# Designing a nanobody against a DUF397 protein

The target is a bacterial DUF397 domain-containing protein.

Target sequence: MPLDWTRVMDRYDGGVRIPTVAGGKTLEITGVDDTGVHIRNSLWRDVLAREHLEKAAGLIESDRMSRHAGLFVEEYRALVADVRATSAAHVLKDLGYLE

Starting nanobody: EVKLVESGGGLVQPGGSLRLSCAASGSISSLQGIGWYRQTPGKQRDLVADISSSGSTKYGDSVKGRFTISRDNTKNTVYLQMNSLKPEDTAVYYCYGFDEDLDDYWGQGTQVTVSS

Backbone model:
């Protein structure tokens, strides 16, 4: 089941702070567009590419990646992209793909 | 809270070598992974090298075979040995770690300039 990008854009429109996977900190989302989810930290701004988030969500829904956060970084780097894996985990948990 | 401090950056000629160090204020064994990203102005960060708590390493494609990441748990330090440096390696190099909660920790960065 593919990630519904309209849902993603509605969720993150205008920016939002979401909890991290463990819930003790937050990730700042500055916005969203057709190319990805835009995030910021104290040093720079990043984009989590739509293509990468869609691929990861698809792999989770088809049971080819684990729903457990503890395996996420290793699997994401192997199967999706070798950058921004922790931020991708926070977003995918917020969207309901990680436990 | 883990704090990461980089050192060892500088100016070096093409073909030269440089060794970066990253000292951690907390135990580096508490991190699931620790390593290095680099950034040129106006571009997003690229993975340079990463070493996991189990000792597994991962390298960015552009540095494979030239760079070696290692760690010394007794000194609580991670090293990046950079050989055969090219002008394309010019960047700010950031020490980066993440813990079991997937929270990120970044150093302030150290400049590496490869120029003839």
């Amino acid at each position: 089941m593919p990630l519904d990008w309209t849902r993603v854009m509605d969720r993150y429109d205008g920016g939002v702070r979401i909890p991290t996977v463990a819930g003790g900190k937050t990730l700042e989302i500055t916005g969203v567009d057709d190319t990805g989810v835009h995030i910021r930290n104290s040093l720079w701004r990043d984009v989590l590419a739509r293509e990468h988030l869609e691929k990861a969500a698809g792999l989770i829904e088809s049971d080819r990646m684990s729903r457990h956060a503890g395996l996420f970084v290793e699997e994401y780097r192997a199967l999706v992209a070798d950058v921004r894996a922790t931020s991708a985990a926070h977003v995918l948990k917020d969207l309901g793909y990680l436990e | 809270e883990v704090k990461l401090v980089e050192s060892g950056g500088g100016l070096v000629q093409p073909g030269g070598s440089l060794r970066l160090s990253c000292a951690a204020s907390g135990s580096i064994s508490s991190l699931q992974g620790i390593g290095w990203y680099r950034q040129t102005p106006g571009k997003q960060r690229d993975l340079v090298a990463d070493i996991s708590s189990s000792g597994s390493t991962k390298y960015g494609d552009s540095v494979k075979g030239r760079f070696t990441i290692s760690r010394d748990n007794t000194k609580n330090t991670v090293y990046l040995q950079m050989n055969s440096l090219k002008p394309e390696d010019t960047a700010v190099y950031y020490c980066y770690g993440f813990d079991e909660d997937l929270d990120d920790y970044w150093g302030q960065g150290t400049q590496v300039t490869v120029s003839s």

All the structures and outcomes here are model predictions, and none has been checked by experiment.

Trial 1. What does F98K do to the starting design, our first parent? The binder's F98, in the CDR3 loop, rests against V73 and T86, both in helices of the target. Result: predicted affinity falls sharply, and the parent stays. No reliable binding pose emerges. A flexible, charged lysine is probably a poor substitute for a ring covering this largely nonpolar patch.

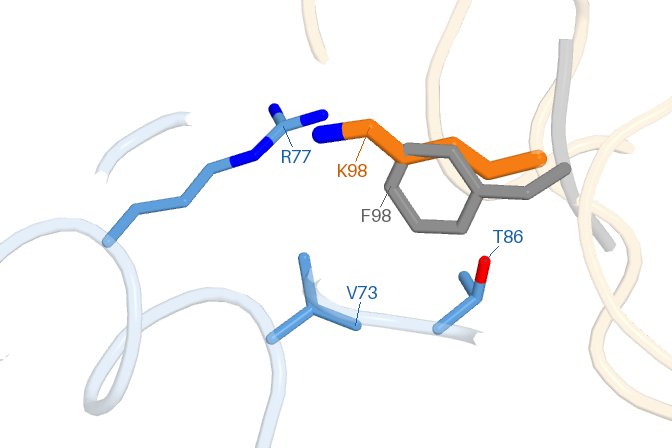
F98K overlaid on the parent's pose, with the old side chain in gray, the new one in orange and target residues V73, R77 and T86 in blue. The close-ups each come from a single predicted structure, whose polar contacts are dashed; the text goes by what most predictions agree on, which may be fewer bonds.

Trial 2. How does D50E+D103G+Y105M fare? The binder's D50, in CDR2, forms a salt bridge with target R77. In CDR3, D103 lies against target K25, which Y105 only grazes. Result: the predicted effect is strongly negative, so none of the replacements is kept. The binder cannot be placed with confidence. A longer acid, a looser backbone and a missing ring could each contribute, and this trial cannot separate them.

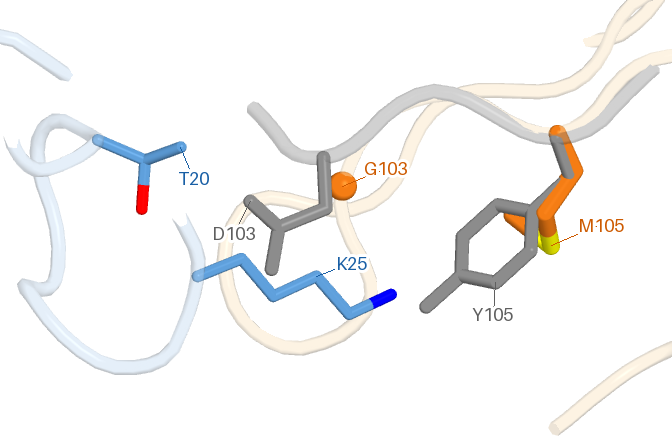
D103G and Y105M on the parent's pose, beside target T20 and K25.

Trial 3. What happens with L102N? The binder's L102, in CDR3, nestles against target A69, V73 and T86 and makes a backbone hydrogen bond to target H90. Result: predicted affinity falls steeply, and leucine remains. The variant has no dependable pose. Asparagine is close to leucine in size, so the likely problem is polarity: burying an amide is costly unless it finds hydrogen-bond partners.

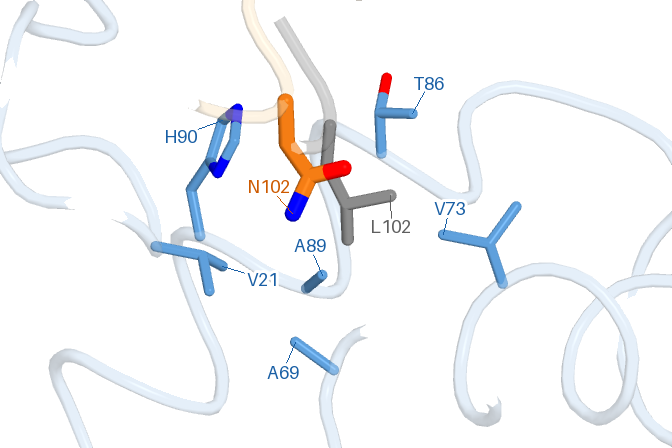
L102N with target V21, A69, V73, T86, A89 and H90.

Trial 4. Does D104L help or hurt? The binder's D104, also in CDR3, hydrogen-bonds to target T86. Result: a large negative effect is predicted, leaving the parent in place. The complex is too uncertain to read new contacts from. A leucine side chain cannot hydrogen-bond, which suggests that the polar link to T86 is worth more here than added hydrophobic surface.

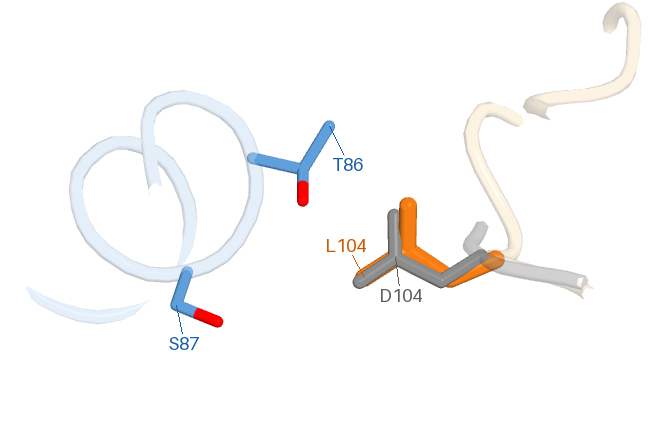
D104L superimposed on the parent's pose, near target T86 and S87.

Trial 5. What comes of Q32M+D50N+L102I? The binder's Q32, in CDR1, only brushes target G70 and V73, while D50 pairs with target R77. L102 sits against target A69, V73 and T86, with a backbone bond to H90. Result: predicted affinity falls far below the parent's, and the set is discarded. No convincing pose is found. Neutralizing position 50 or moving the branch point at 102 might disturb the fit, but no single replacement can be blamed.

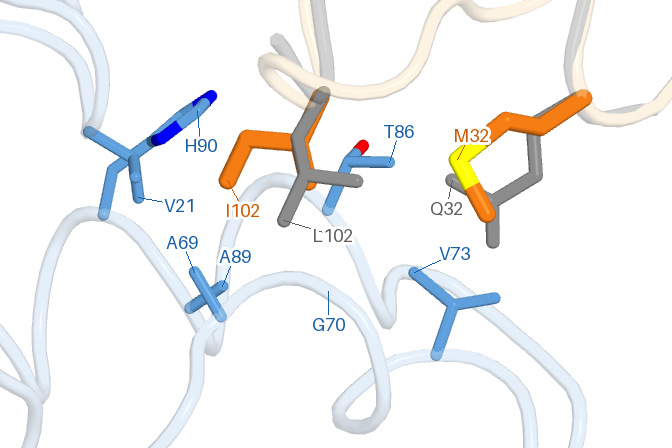
L102I and Q32M on the parent's pose, with target V21, A69, G70, V73, T86, A89 and H90.

Trial 6. How does the parent respond to K58D+D101M+D104Q? The binder's K58, in CDR2, lies against target D82. In CDR3, D101 touches target A22 and D104 hydrogen-bonds to target T86. Result: the predicted effect is heavily negative, and the parent stands. The binding arrangement is unresolved. An acid at 58 could repel D82, though either CDR3 replacement might matter as much.

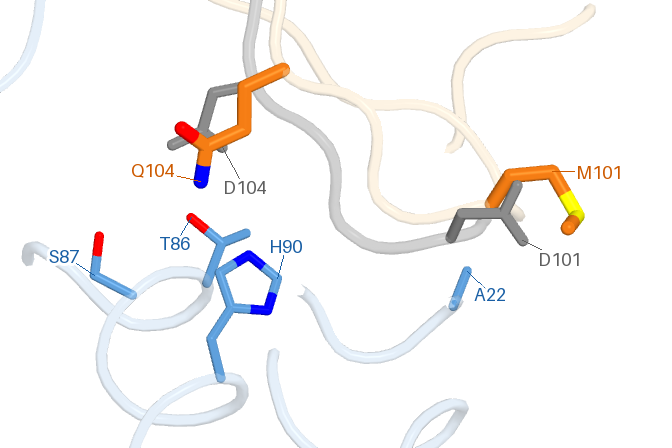
D101M and D104Q overlaid on the parent's pose, with target A22, T86, S87 and H90.

Trial 7. What about D50S+F98W+D104S? In the parent, D50 pairs with target R77, F98 covers target V73 and T86, and D104 bonds to that same threonine. Result: there is a large fall in predicted affinity, and nothing is carried forward. The model offers no trustworthy pose. Tryptophan may be too bulky, but with both aspartates also replaced, the trial says little about tryptophan itself.

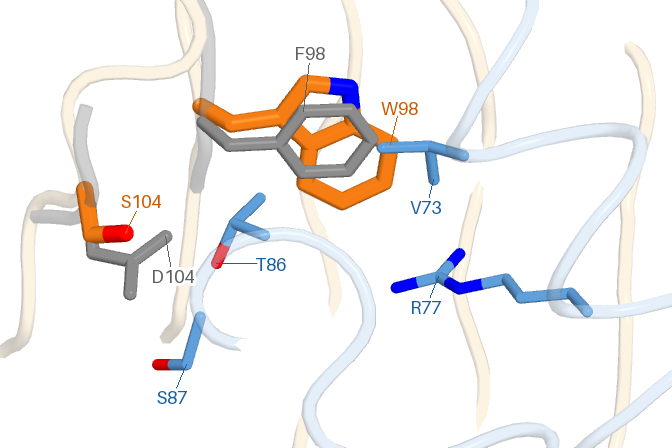
F98W and D104S on the parent's pose, near target V73, R77, T86 and S87.

Trial 8. What is the effect of F98D? This puts a short acid where the binder's phenyl ring meets target V73 and T86. Result: predicted affinity falls a long way, so F98 stays. The variant lacks a reliable pose. Although target R77 is nearby, any attraction to it apparently cannot repay the lost packing and the cost of stripping water from a carboxylate.

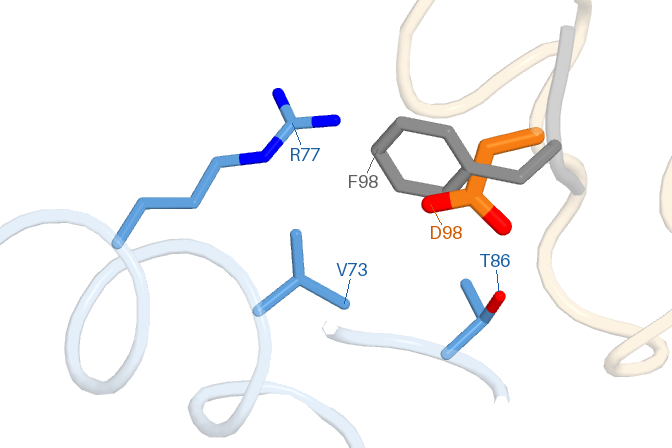
F98D superimposed on the parent's pose, with target V73, R77 and T86.

Trial 9. How does F98Q compare with the parent? A neutral amide now replaces the binder's ring against target V73 and T86. Result: the predicted effect is again strongly negative, and the replacement is dropped. No clear pose emerges. Positive, negative and neutral polar side chains have all fared badly here, pointing to loss of the broad aromatic surface as the shared cause.

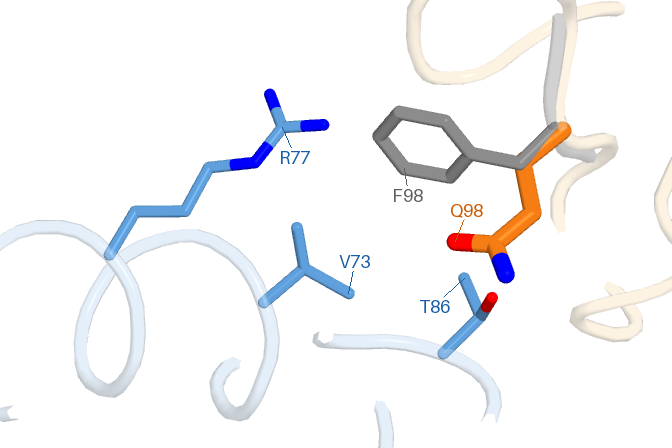
F98Q on the parent's pose, beside target V73, R77 and T86.

Trial 10. What does D103Q do? The binder's D103 lies against K25, in a loop of the target. Result: predicted affinity rises, and this variant becomes the parent. Q103 still rests against K25, so its contacts do not explain the gain. Removing an acid beside a lysine may look unpromising, but the aspartate makes no salt bridge there in the model, so there may be little to lose.

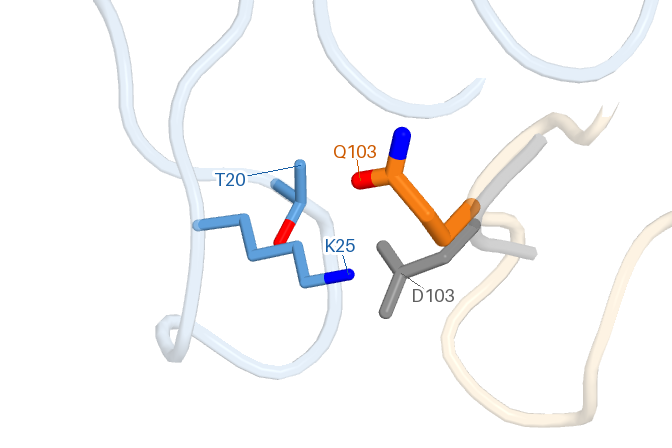
D103Q with target T20 and K25.

Trial 11. Does Y96E help or hurt? The binder's Y96, at the start of CDR3, makes only glancing contact with target R77 and T86. Result: the predicted effect is negative, and the parent keeps its tyrosine. E96 makes no consistent contact with the target, and the binder's framework residue Y37 loses a hydrogen bond to the backbone of target D82. The ring at 96 may therefore help indirectly, by holding its neighbors in position.

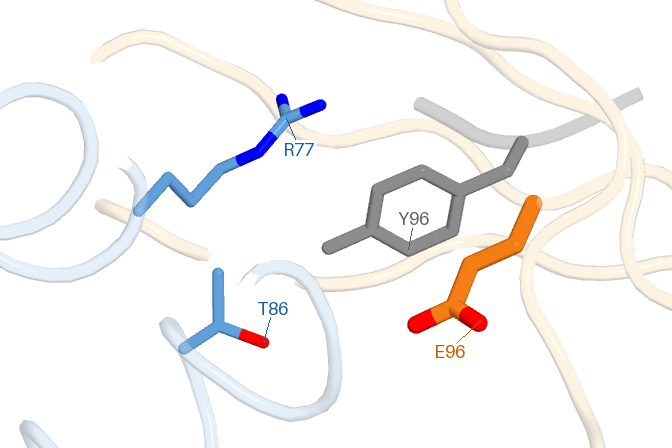
Y96E with target R77 and T86.

Trial 12. What happens with Q32T+Q103D+D104H? The binder's Q32 grazes target G70, Q103 rests on target K25, and D104 both touches and hydrogen-bonds to target T86. Result: predicted affinity falls sharply, and the parent is retained. The variant cannot be placed reliably. Q103D undoes the gain of trial 10, and histidine may disrupt the link to T86, but each replacement's share is unknown.

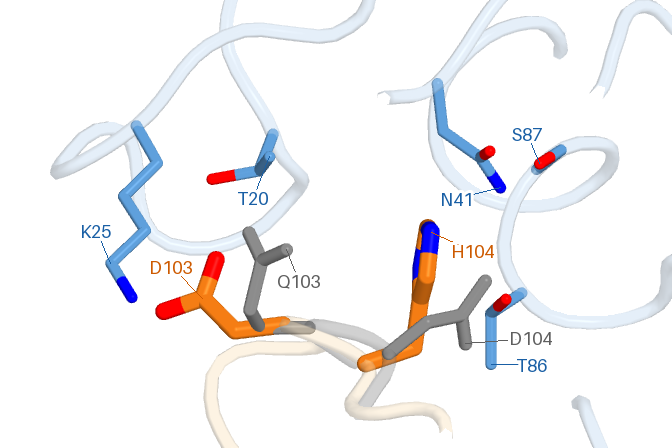
Q103D and D104H on the parent's pose, with target T20, K25, N41, T86 and S87.

Trial 13. How does D50K fare? It reverses the charge of the binder residue that forms a salt bridge with target R77. Result: a strongly negative effect is predicted, and the parent stays. No dependable pose remains. Lysine would bring a positive charge up to the arginine, so the likely cause is repulsion taking the place of attraction.

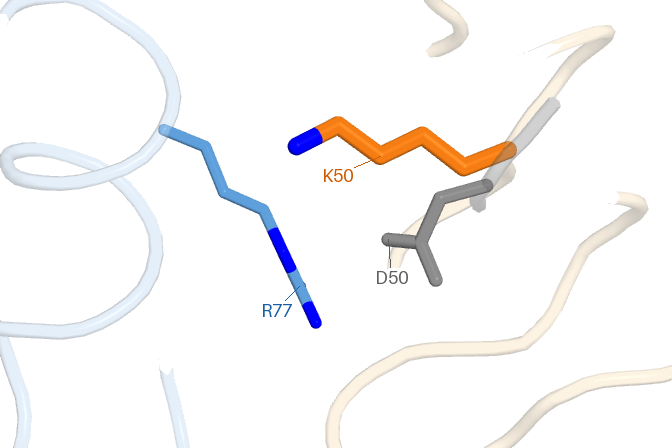
D50K with target R77.

Trial 14. What comes of Y96P? Proline replaces the binder tyrosine that skims target R77 and T86. Result: predicted affinity falls steeply, so Y96 is kept. The model cannot settle on a pose. Besides removing the aromatic ring, proline restricts the backbone and lacks an amide hydrogen, which could distort the base of CDR3 and misplace the rest of the loop.

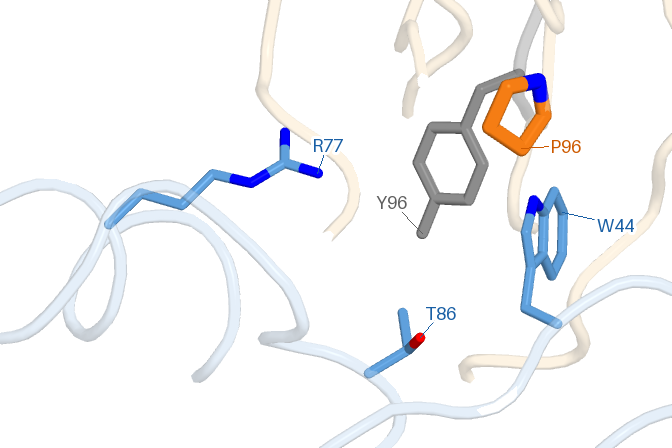
Y96P with target W44, R77 and T86.

Trial 15. What is the effect of L102R? In this parent, L102 presses against target V73 and T86 and has its backbone hydrogen bond to target H90. Result: the predicted effect is large and negative, and leucine stays. There is no credible pose to inspect. Arginine is long and charged, and together with L102N its outcome suggests that this site prefers a nonpolar side chain.

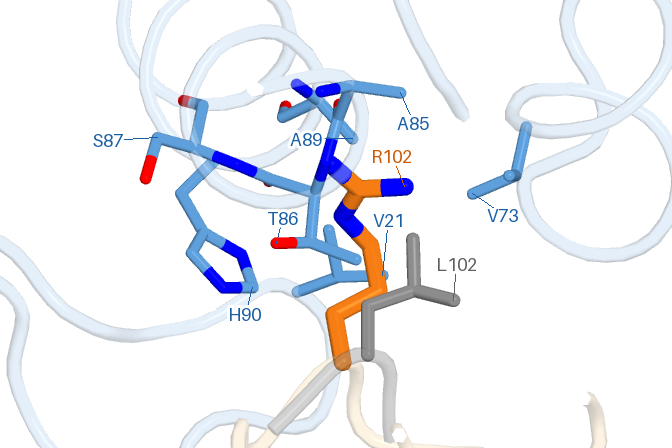
L102R overlaid on the parent's pose, with target V21, V73, A85, T86, S87, A89 and H90.

Trial 16. What about Q32F+D50I+F98Y? The binder's Q32 brushes target G70, D50 forms the salt bridge with target R77, and F98 covers target V73 and T86. Result: predicted affinity rises greatly, and all three replacements pass into the new parent. Y98 keeps the old ring's contacts while also leaning on R77 and hydrogen-bonding to it. I50 lies against R77 too, whereas F32 has no lasting target contact. Elsewhere, binder D101 gains hydrogen bonds to target T20 and the backbone of V21 and A22, and binder Y37 loses its hydrogen bond to R77. The salt bridge is evidently dispensable in this setting. Arginine has a hydrocarbon stem as well as a polar tip, so nonpolar packing plus a tyrosine hydroxyl plausibly suits it, although no replacement can be credited alone.

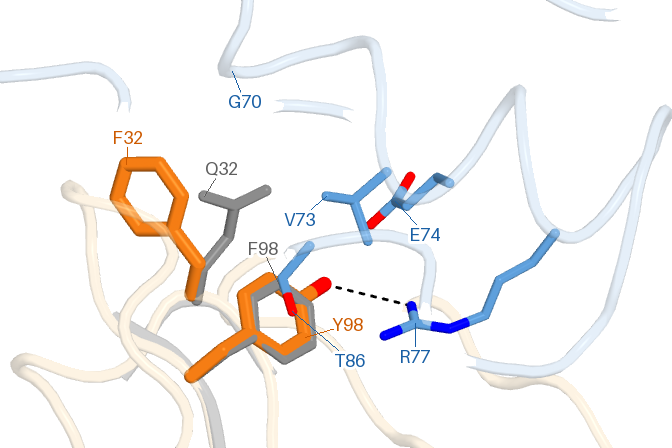
F98Y and Q32F with target G70, V73, E74, R77 and T86.

Trial 17. What does Y98A do? The binder's Y98 lies across target V73, R77 and T86 and hydrogen-bonds to the arginine. Result: predicted affinity falls drastically, and tyrosine is retained. No reliable pose is found. Alanine's methyl group can supply neither the ring's surface nor its hydroxyl. Since it adds no polar group, the outcome strengthens the inference that the ring itself matters.

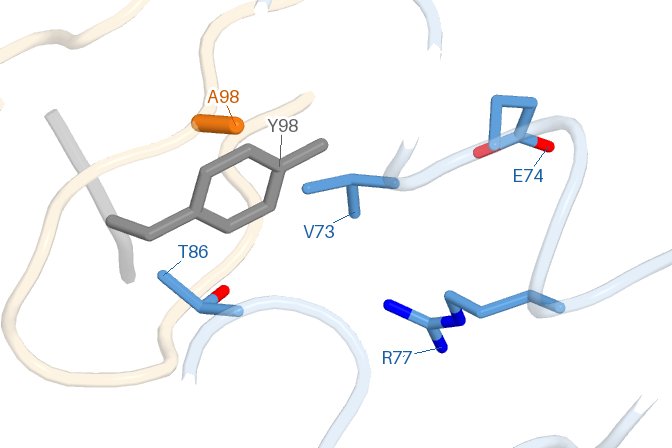
Y98A with target V73, E74, R77 and T86.

Trial 18. How does K58R+L102I+Q103Y compare with the parent? The binder's K58 now touches target R77 and forms a salt bridge with target D82. L102 meets target V21, V73 and T86, with a backbone bond to H90, and Q103 rests on target K25. Result: the predicted effect is negative, and the parent stands. The new residues preserve all those contacts. R58 adds a hydrogen bond to the backbone of R77, and I102 adds packing against H90. Binder Y96 also gains a hydrogen bond to R77, while Y98 stops packing against it. That loss may count, but the contacts do not clearly explain the outcome or single out a replacement.

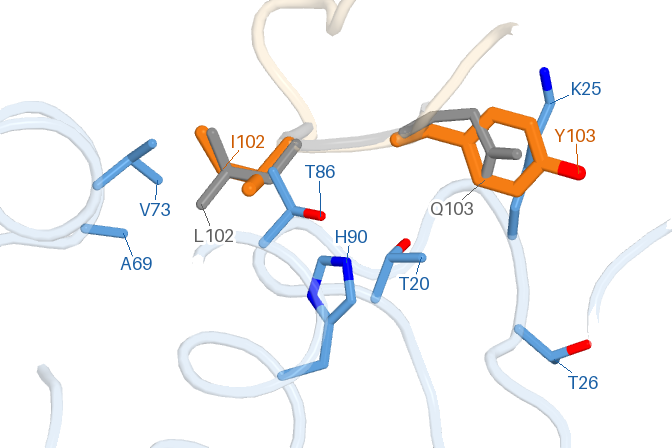
L102I and Q103Y with target T20, K25, T26, A69, V73, T86 and H90.

Trial 19. What happens with Y98K+L102M+D104G? The binder's Y98 covers target V73, R77 and T86 and bonds to R77. L102 contacts target V21, V73, T86 and H90, and D104 hydrogen-bonds to T86. Result: predicted affinity falls far below that of the parent, which is kept. The pose becomes uncertain. Lysine at 98 was already damaging alone in trial 1, making it a likely contributor, though the other replacements also alter residues that meet T86.

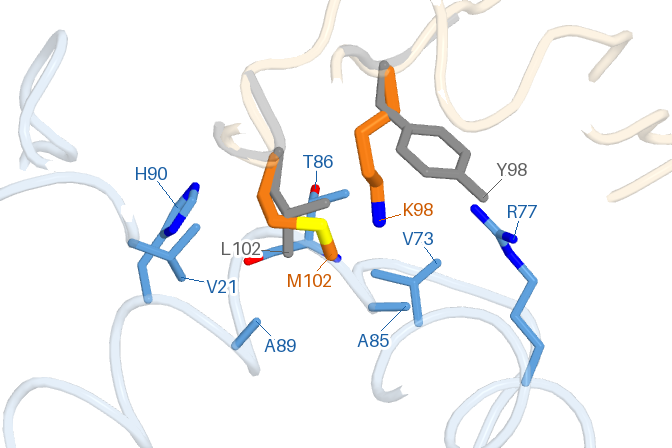
L102M and Y98K on the parent's pose, with target V21, V73, R77, A85, T86, A89 and H90.

The best design is the parent from trial 16, carrying Q32F+D50I+F98Y+D103Q. Its predicted affinity is far above the starting nanobody's, and its interface is modelled with confidence.

Final nanobody: EVKLVESGGGLVQPGGSLRLSCAASGSISSLFGIGWYRQTPGKQRDLVAIISSSGSTKYGDSVKGRFTISRDNTKNTVYLQMNSLKPEDTAVYYCYGYDEDLQDYWGQGTQVTVSS

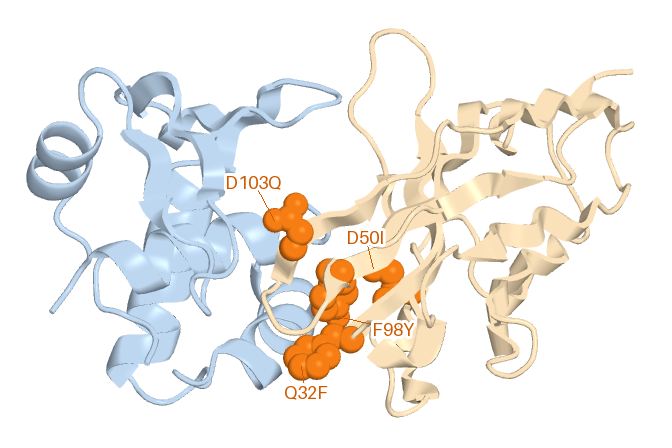
The whole final complex, with the target in pale blue, the binder in pale orange and the side chains that differ from the start as orange spheres.

What does this target want from a binder? The predictions favor a CDR3 that covers target V73 and T86 with an aromatic ring at 98 and a leucine at 102. The best design uses tyrosine at 98, which also hydrogen-bonds to target R77. Polar binder residues surround this core: D104 bonds to target T86, D101 bonds to target T20 and the backbone of V21, A22 and G24, and glutamine is favored over aspartate at 103, beside target K25.

In CDR2, the favored design sets I50 against target R77, with K58 touching the same arginine and pairing with target D82. The support for I50 comes only in company with F32 and Y98. The binder's framework contributes as well, though no trial varies it: Y37 and L47 meet the target around D82 and V83, R45 pairs with target D46, and Y94 and W106 cover the target's hydrophobic L43 and W44 patch.

The predictions argue against losing the ring at binder position 98, and against asparagine or arginine at 102, lysine at 50, and glutamate or proline at 96. Every variant that replaces D104 also fares badly, although only leucine is tried alone. Above all, they favor keeping the aromatic and nonpolar core intact, since extra contacts around it do not necessarily raise predicted affinity.